Engineer: The target is a Cryptosporangium response regulator containing a CheY-like receiver domain and an HTH DNA-binding domain. Its sequence here, possibly just one domain, is: MTLTSIETAVLVTVVGTPGTAASLADQLPPHWRVESADLADVDHTDLLVIGGASGARVRAAVRQHPGTPVVGVVDPYATAEQVVEVLEAGADACVRSGLPALVGSHLRACHRRQAAAGHRQQAA

The starting binder is a 119-residue nanobody: QVQLVESGGGLVQPGGSLRLSCAASGFPLSDDITYWVRQAPGKGPEWLSHMNEDGSTIKYTDSVKGRFTISRDNAKNTLYLQMNSLKPDDTAVYYCVALRRNPGWFLYWGQGTQVTVSS

The predicted pose of the binder on its target:
Amino acid sequence: MTLTSIETAVLVTVVGTPGTAASLADQLPPHWRVESADLADVDHTDLLVIGGASGARVRAAVRQHPGTPVVGVVDPYATAEQVVEVLEAGADACVRSGLPALVGSHLRACHRRQAAAGHRQQAA
Amino acid sequence: QVQLVESGGGLVQPGGSLRLSCAASGFPLSDDITYWVRQAPGKGPEWLSHMNEDGSTIKYTDSVKGRFTISRDNAKNTLYLQMNSLKPDDTAVYYCVALRRNPGWFLYWGQGTQVTVSS
Repeated sequence: MTLTSIETAVLVTVVGTPGTAASLADQLPPHWRVESADLADVDHTDLLVIGGASGARVRAAVRQHPGTPVVGVVDPYATAEQVVEVLEAGADACVRSGLPALVGSHLRACHRRQAAAGHRQQAA
Repeated sequence: QVQLVESGGGLVQPGGSLRLSCAASGFPLSDDITYWVRQAPGKGPEWLSHMNEDGSTIKYTDSVKGRFTISRDNAKNTLYLQMNSLKPDDTAVYYCVALRRNPGWFLYWGQGTQVTVSS
């Protein structure tokens, strides 16, 4: 019997910036899925992008999805204190620009780190 | 029940052509985003081309653009890859992949078909 192999697709959910999912998808591997949703509606996701990020929004995302990497996007003129607040709330990256290439680069890096951590843990 | 079966691979000389087929069973391909992926010896997988659910969006990676053509026949539930102007660097195992939303976002991989381009 010929067996079809199955794996889960990588799902990126964008919260707070509807309409940006397509341009972000262009910066990611073609087999990843990018969807927009309100945080309350997210059931499962492998990576999160939080637009209009704040400590409160990021803490909510981390609480609902523990262990899921979070990229926070803040206003280009956000203060250093605002960026620190986002990172201390649990974001794995915080960027001042919603440029799809920059956000995409951080998402790929987060995924690589998470995949590497899982491999070492399985191997141990 | 879900199966993807590739066929049409083989040995071909440089400059030649092959047409790969991927017959799907257990689900309609028109519900899925469908891909051709190849893996050459010593390399990671290369995602060559894909077609969205209704066929309105088709993309190719630069290394095959202009030489390869993805198409789908929904009545036969079959995905195709027409490969022209083949080069030795095209030697690889070629896989059909379907990205299905239901019951979740899963990638279904066929078993692959070997393509060898050699003098």

Which site are we looking at?

Analyst: The target's N-terminal stretch, including strand residues S5 to T8, A9 and L11, together with P30, H31, R33, E35 and H44. Numbering is sequential along each chain and follows no antibody scheme. All structures and binding effects here are model predictions, not experimental findings.

Engineer: The first trial changes the binder's I to L at position 33 and L to I at position 107. Is that likely to reinforce the interaction?

Analyst: No, likely undermine it. These swaps in CDR1 and CDR3 alter only side-chain branching. Neither design has a reliable pose, so contacts can't explain the drop. The start remains our reference, meaning the best design so far.

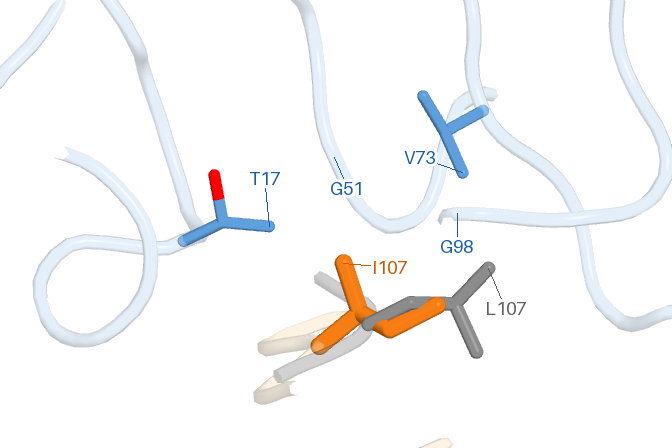
L to I at position 107 near target T17, G51, V73 and G98, with the old binder overlaid on the new pose, the old side chain gray, the new one orange and target residues blue. Here and below, any dashes link polar atoms that lie close in one sampled model; only those that persist from model to model count as bonds in the text.

Engineer: How's binding affected by Y to V at position 35 and W to K at position 105?

Analyst: Negatively, in the prediction. CDR1 and CDR3 each give up an aromatic side chain, but with no dependable placement before or after, I can't say what those rings touch.

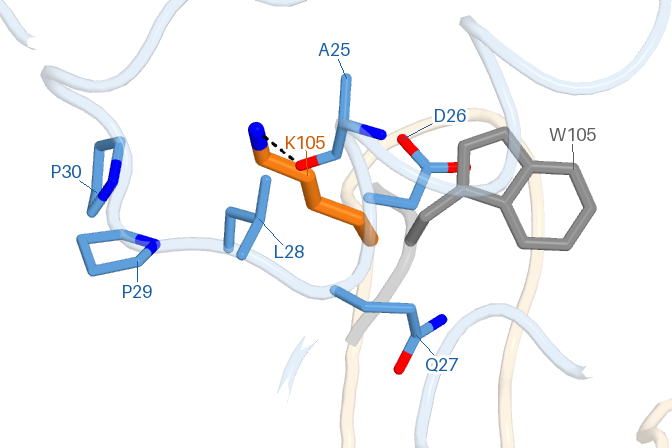
W to K at position 105 near target A25 to P30, with the old binder overlaid on the new pose.

Engineer: Is Y to F at position 35, with L to K at position 107, harmful or helpful?

Analyst: Harmful, the model suggests. One mutation removes a hydroxyl and the other puts a charge on a hydrophobic position. The binder's placement stays uncertain, and so does the cause.

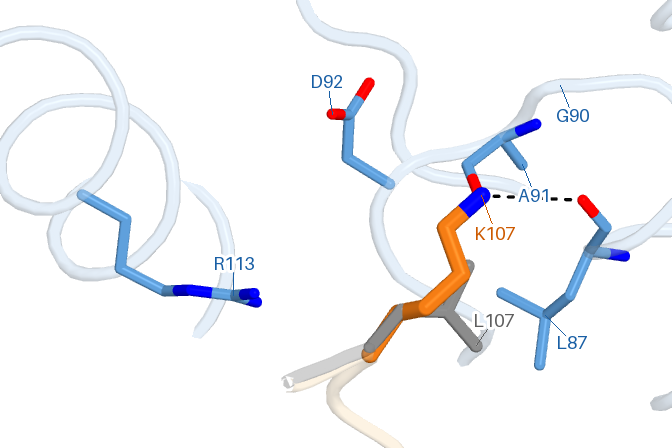
L to K at position 107 near target L87, D92 and R113, with the old binder overlaid on the new pose.

Engineer: Would N to T at position 102 and F to H at position 106 reinforce the interaction?

Analyst: No, they're expected to undermine it. CDR3 gains a branched side chain and a smaller, more polar ring, but there is no trustworthy interface to interpret.

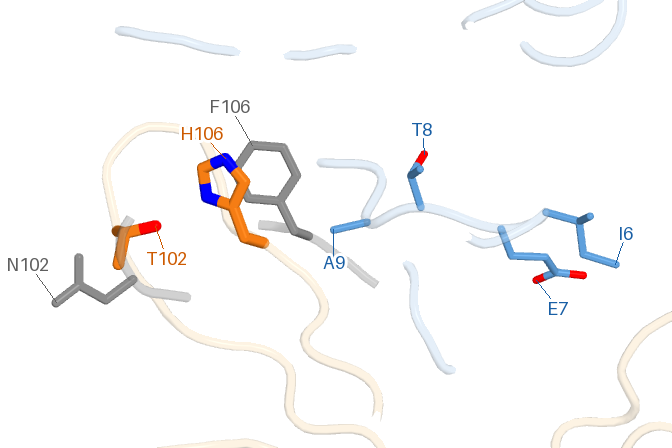
F to H at position 106 and N to T at position 102, with target I6 to A9.

Engineer: How does binding respond to L to R at position 107 and Y to F at position 108?

Analyst: Negatively, as modelled. This adds a positive charge and removes a hydroxyl at the end of CDR3. Again, neither pose is firm enough to supply a reason.

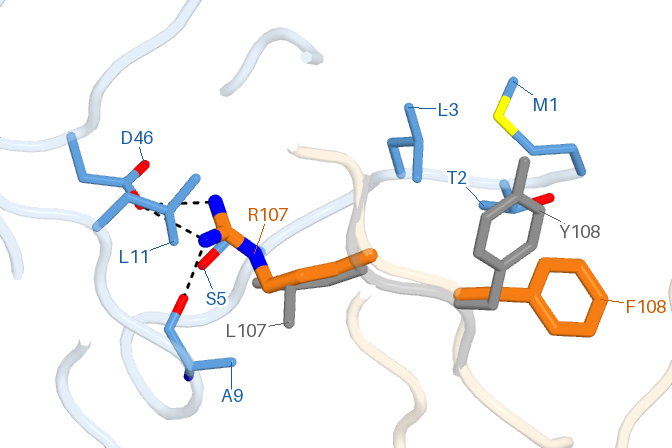
L to R at position 107 and Y to F at position 108 near target M1 to L3, S5 and A9, with the old binder overlaid on the new pose.

Engineer: Are N to L at position 102 and G to R at position 104 harmful or helpful?

Analyst: Very helpful, by prediction, and a well-defined pose appears. Where glycine offers no side chain, binder R104 rests against target T8 and H44 and hydrogen bonds to H44. Arginine suits that job, with a long stem for packing and a polar tip. Binder L102 makes no consistent contact, which points toward R104, though this trial doesn't separate them. Both mutations enter the reference.

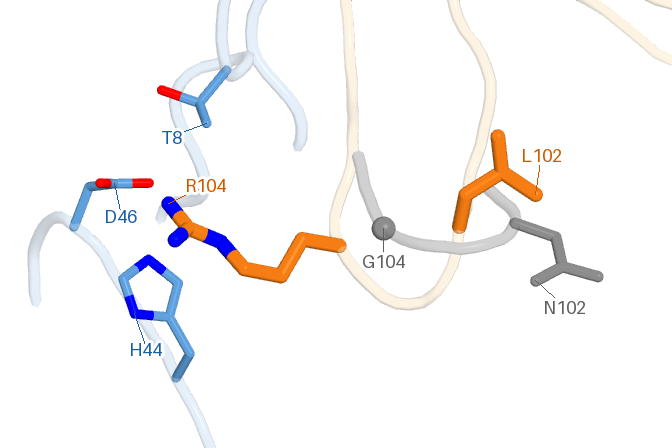
G to R at position 104 and N to L at position 102, with target T8, H44 and D46.

Engineer: Is the interaction likely to be reinforced by L to T at both positions 99 and 107?

Analyst: No, likely undermined severely. In the reference, binder L99 lies against target R33. Binder L107 forms a backbone hydrogen bond with the backbone of target E7 and contacts E7, A9 and H31. With threonines, the pose becomes uncertain. Their shorter, more polar side chains may cover those surfaces poorly.

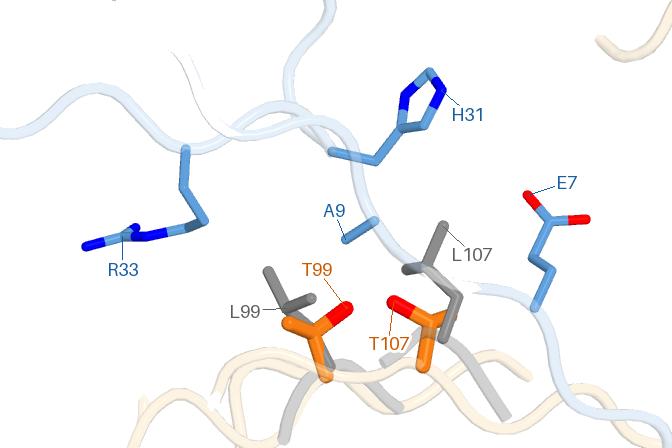
L to T at positions 99 and 107, overlaid on the earlier pose with target E7, A9, H31 and R33.

Engineer: How's binding affected by R to L at position 104 and F to V at position 106?

Analyst: Very negatively, the model predicts. Binder L104 still touches target H44 but loses the hydrogen bond and the T8 contact. Binder F106 lies over target I6 and T8, whereas valine only grazes I6 through A9. Both replacements probably lack reach, and leucine has no polar tip.

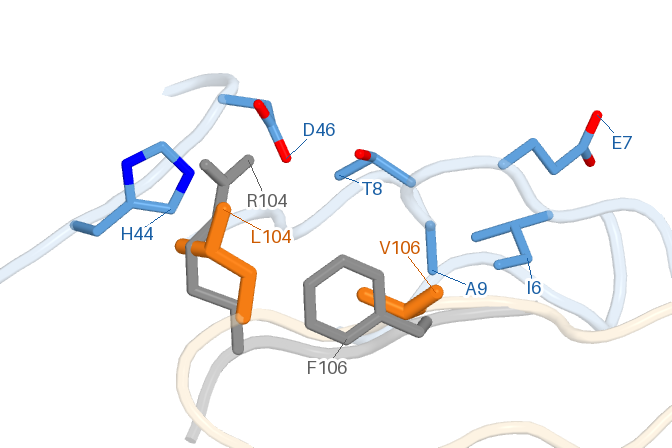
F to V at position 106 and R to L at position 104, with target I6 to A9, H44 and D46.

Engineer: Harmful or helpful: R to G at position 104 with F to H at position 106?

Analyst: Very harmful, as computed. Restoring glycine removes the side chain that reaches target T8 and H44, while histidine replaces the hydrophobic ring over I6 and T8. No reliable pose remains, and either mutation could be responsible.

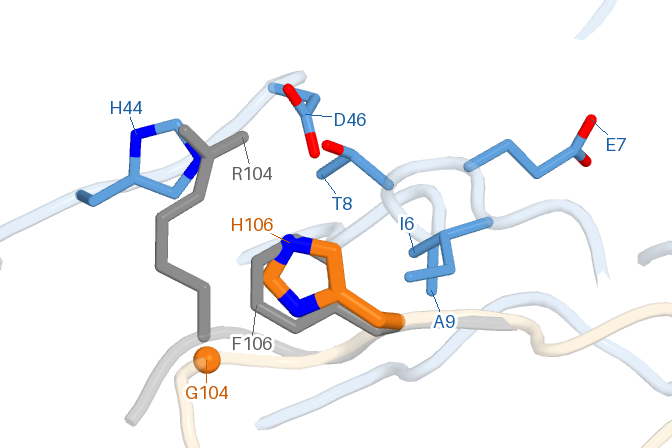
F to H at position 106 and R to G at position 104, with target I6 to A9, H44 and D46.

Engineer: Are L to I at position 29 and P to G at position 103 likely to reinforce the interaction?

Analyst: Yes, it's predicted to be reinforced. Neither binder position touches the target consistently, before or after, so contacts don't explain it. Glycine might let CDR3 settle more comfortably than rigid proline does, or isoleucine might adjust packing within CDR1. The reference now carries both, along with L102 and R104.

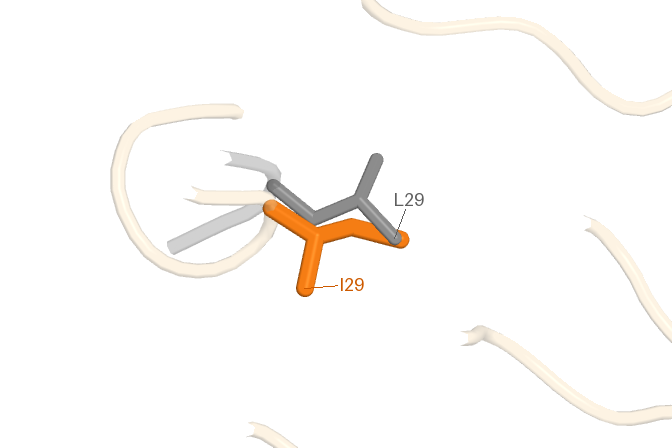
L to I at position 29, with no target residue close enough to draw.

Engineer: How do W to G at position 105 and F to N at position 106 affect binding?

Analyst: Very negatively, in the model. Binder W105 pairs its backbone with target A9, leans on L11 and R33, and hydrogen bonds to E35. Glycine keeps only the backbone pairing. Binder N106 retains target I6 but loses T8. The salt bridge from binder R101 to target E35 also goes, as does binder W47's contact with target P30.

Binder G103 and R104 gain backbone hydrogen bonds to target R33, but binder R101 now sits near that same positive residue. The new bonds seem a poor trade for aromatic packing and a favorable charge pair.

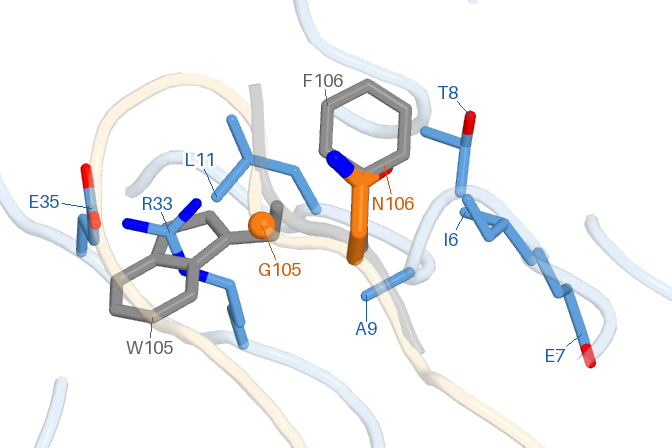
W to G at position 105 and F to N at position 106, with target I6 to A9, L11, R33 and E35.

Engineer: Do R to Y at position 104 and W to N at position 105 harm or help?

Analyst: They're expected to do great harm. The reference's contacts with target T8 and H44, and with A9, L11, R33 and E35, give way to an uncertain pose. Plausibly, tyrosine can't copy arginine's flexible reach, or asparagine can't replace tryptophan's broad surface.

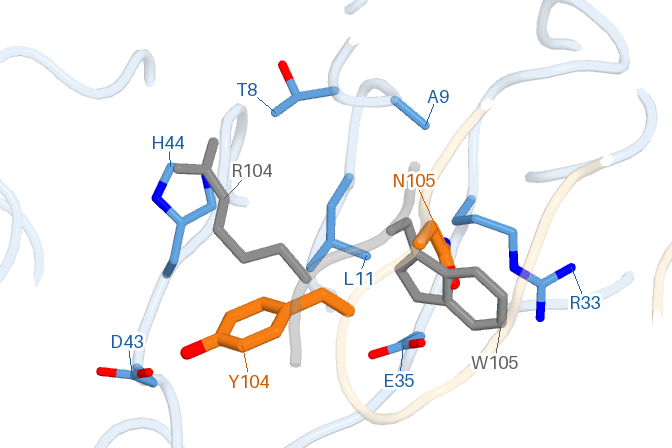
W to N at position 105 and R to Y at position 104, overlaid on the earlier pose with target T8, L11, R33, E35 and H44.

Engineer: Is the interaction reinforced by W to K at position 105 and L to E at position 107?

Analyst: No, it's predicted to be badly undermined. The original residues pair with the backbone of target A9 and E7 and pack around them, while the variant has no clear placement. In the reference geometry, lysine would approach target R33 and glutamate target E7, so repulsion may add to lost packing.

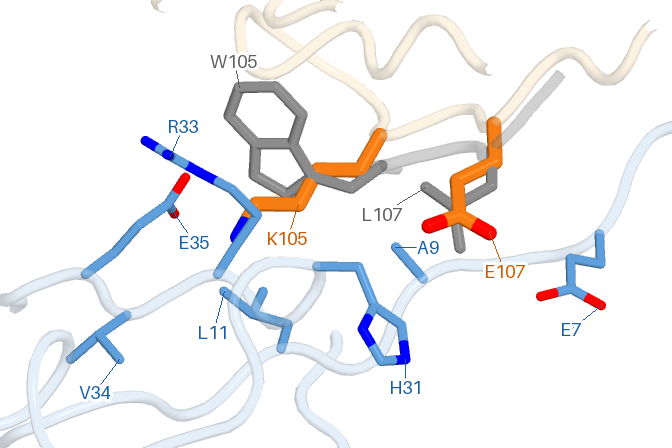
L to E at position 107 and W to K at position 105, overlaid on the earlier pose with target E7, A9, H31, R33 and E35.

Engineer: How's binding affected by L to Y at position 99 and L to I at position 107?

Analyst: Very negatively, by prediction. Binder Y99 keeps target R33, adds A9 and H31, and hydrogen bonds to H31's backbone. Binder I107 keeps its contacts with target E7 and A9 but trades H31 for T8. Binder I33 and Y35 also engage target R33, and binder K59 forms a salt bridge with target D26.

However, binder L4 loses its backbone hydrogen bond to target T4, and binder Y108 comes off target T4 and I6. The binder may be shifting away from the target's N-terminal end, at a cost the added contacts don't repay.

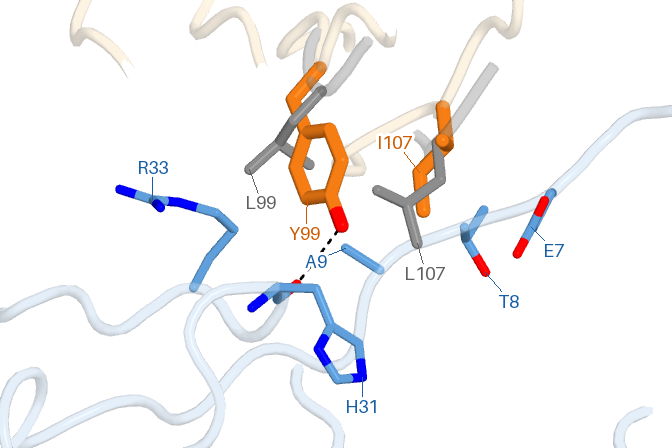
L to I at position 107 and L to Y at position 99, with target E7 to A9, H31 and R33.

Engineer: Is L to M at position 99, with F to M at position 106, harmful or helpful?

Analyst: Neither, apparently: predicted binding is about the same. Binder M99 keeps target R33 and adds H31, while binder M106 keeps target T8 and loses I6. New hydrogen bonds join binder W109 to target E7 and binder Q111 to the backbone of target L3. Flexible, hydrophobic methionine may fit both places, or a gain may offset a loss. The reference stays as it is.

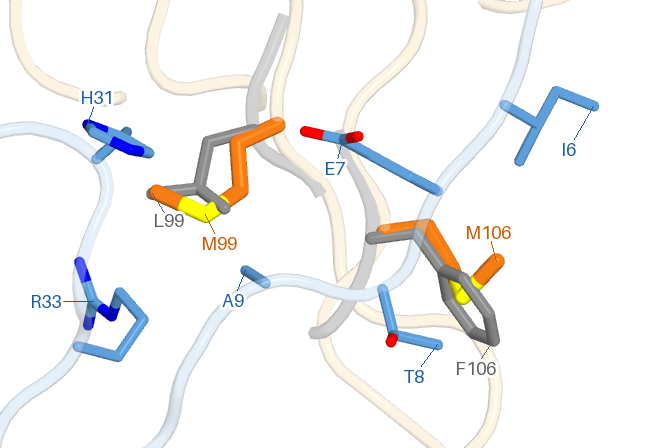
F to M at position 106 and L to M at position 99, with target I6 to A9, H31 and R33.

Engineer: Would Y to L at position 35 and L to A at position 107 reinforce the interaction?

Analyst: No, they'd likely undermine it greatly. Binder Y35 sits against target P30 and H31 and hydrogen bonds to P30's backbone, which leucine's side chain can't do. Alanine is probably too short to match binder L107's packing against target E7, A9 and H31. The variant has no dependable pose.

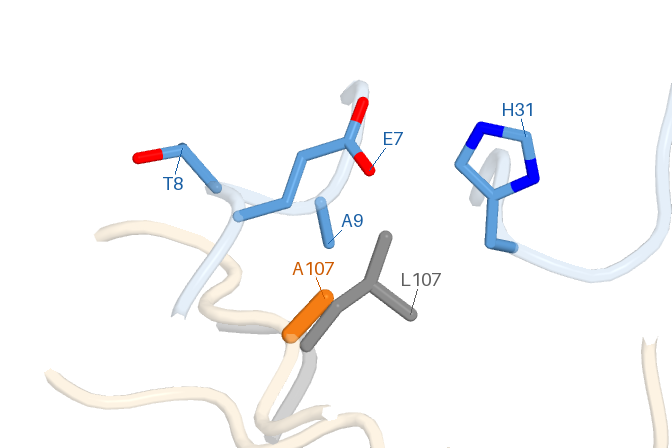
L to A at position 107, with target E7 to A9 and H31.

Engineer: How does binding respond to Y to N at position 35 and L to W at position 99?

Analyst: Very negatively, as modelled, and the placement becomes unclear. Asparagine may fall short of target P30 and H31, while tryptophan may crowd the space leucine occupies beside target R33. Crowding would fit the tyrosine and methionine results at binder position 99, though none of these mutations occurs alone.

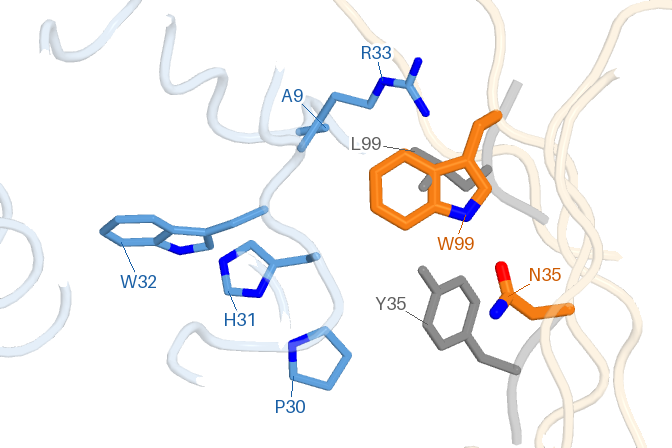
L to W at position 99 and Y to N at position 35, with target A9 and P30 to R33.

Engineer: Are W to K at position 105 and L to R at position 107 harmful or helpful?

Analyst: Very harmful, the prediction says. The reference's packing around target E7, A9, L11, H31 and R33 gives way to an unresolved pose. Positive charges might look suited to target E35 and E7, yet alongside binder K105, either charge at position 107 fares badly. Lost hydrophobic packing is the simpler shared explanation.

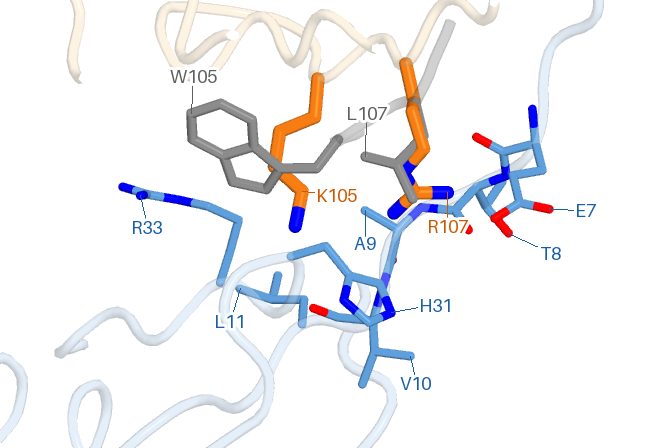
W to K at position 105 and L to R at position 107, overlaid on the earlier pose with target E7 to L11, H31 and R33.

Engineer: Which design comes out best overall?

Analyst: The one with L to I at position 29, N to L at position 102, P to G at position 103 and G to R at position 104. It is predicted to bind far better than the start, with a confidently modelled interface: QVQLVESGGGLVQPGGSLRLSCAASGFPISDDITYWVRQAPGKGPEWLSHMNEDGSTIKYTDSVKGRFTISRDNAKNTLYLQMNSLKPDDTAVYYCVALRRLGRWFLYWGQGTQVTVSS

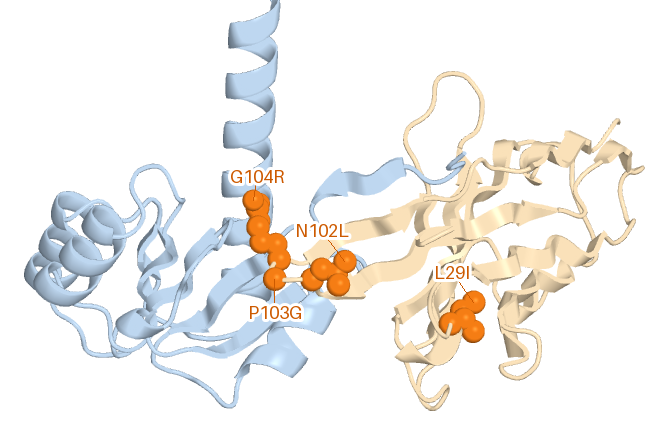
The whole final complex, with the target pale blue, the binder pale orange and side chains that differ from the start as orange spheres.

Engineer: So what does this target want from a binder?

Analyst: The predictions favor a binder strand running alongside the target's N-terminal strand, with the backbones of W105, L107 and W109 paired to target A9, E7 and S5. They favor a long, hydrogen-bonding arginine at 104 for target T8 and H44, a broad tryptophan at 105 for target L11, R33 and E35, and leucine at 107. Positions 99 and 106 suit leucine and phenylalanine, with methionines tolerated as a pair.

Around that core, binder Y35 and W47 cover target P30 and H31, binder R101 pairs with target E35, and binder L4 and Y108 hold target T4. Binder I29 and G103 are favored together without steady target contact.

Since every mutation comes paired, individual preferences remain inferences. Still, the predictions argue against shrinking the aromatics at 35 and 105, small or polar residues at 106, charges at 105 and 107, bulky rings at 99, and adding contacts at the expense of the hold on target T4 and I6.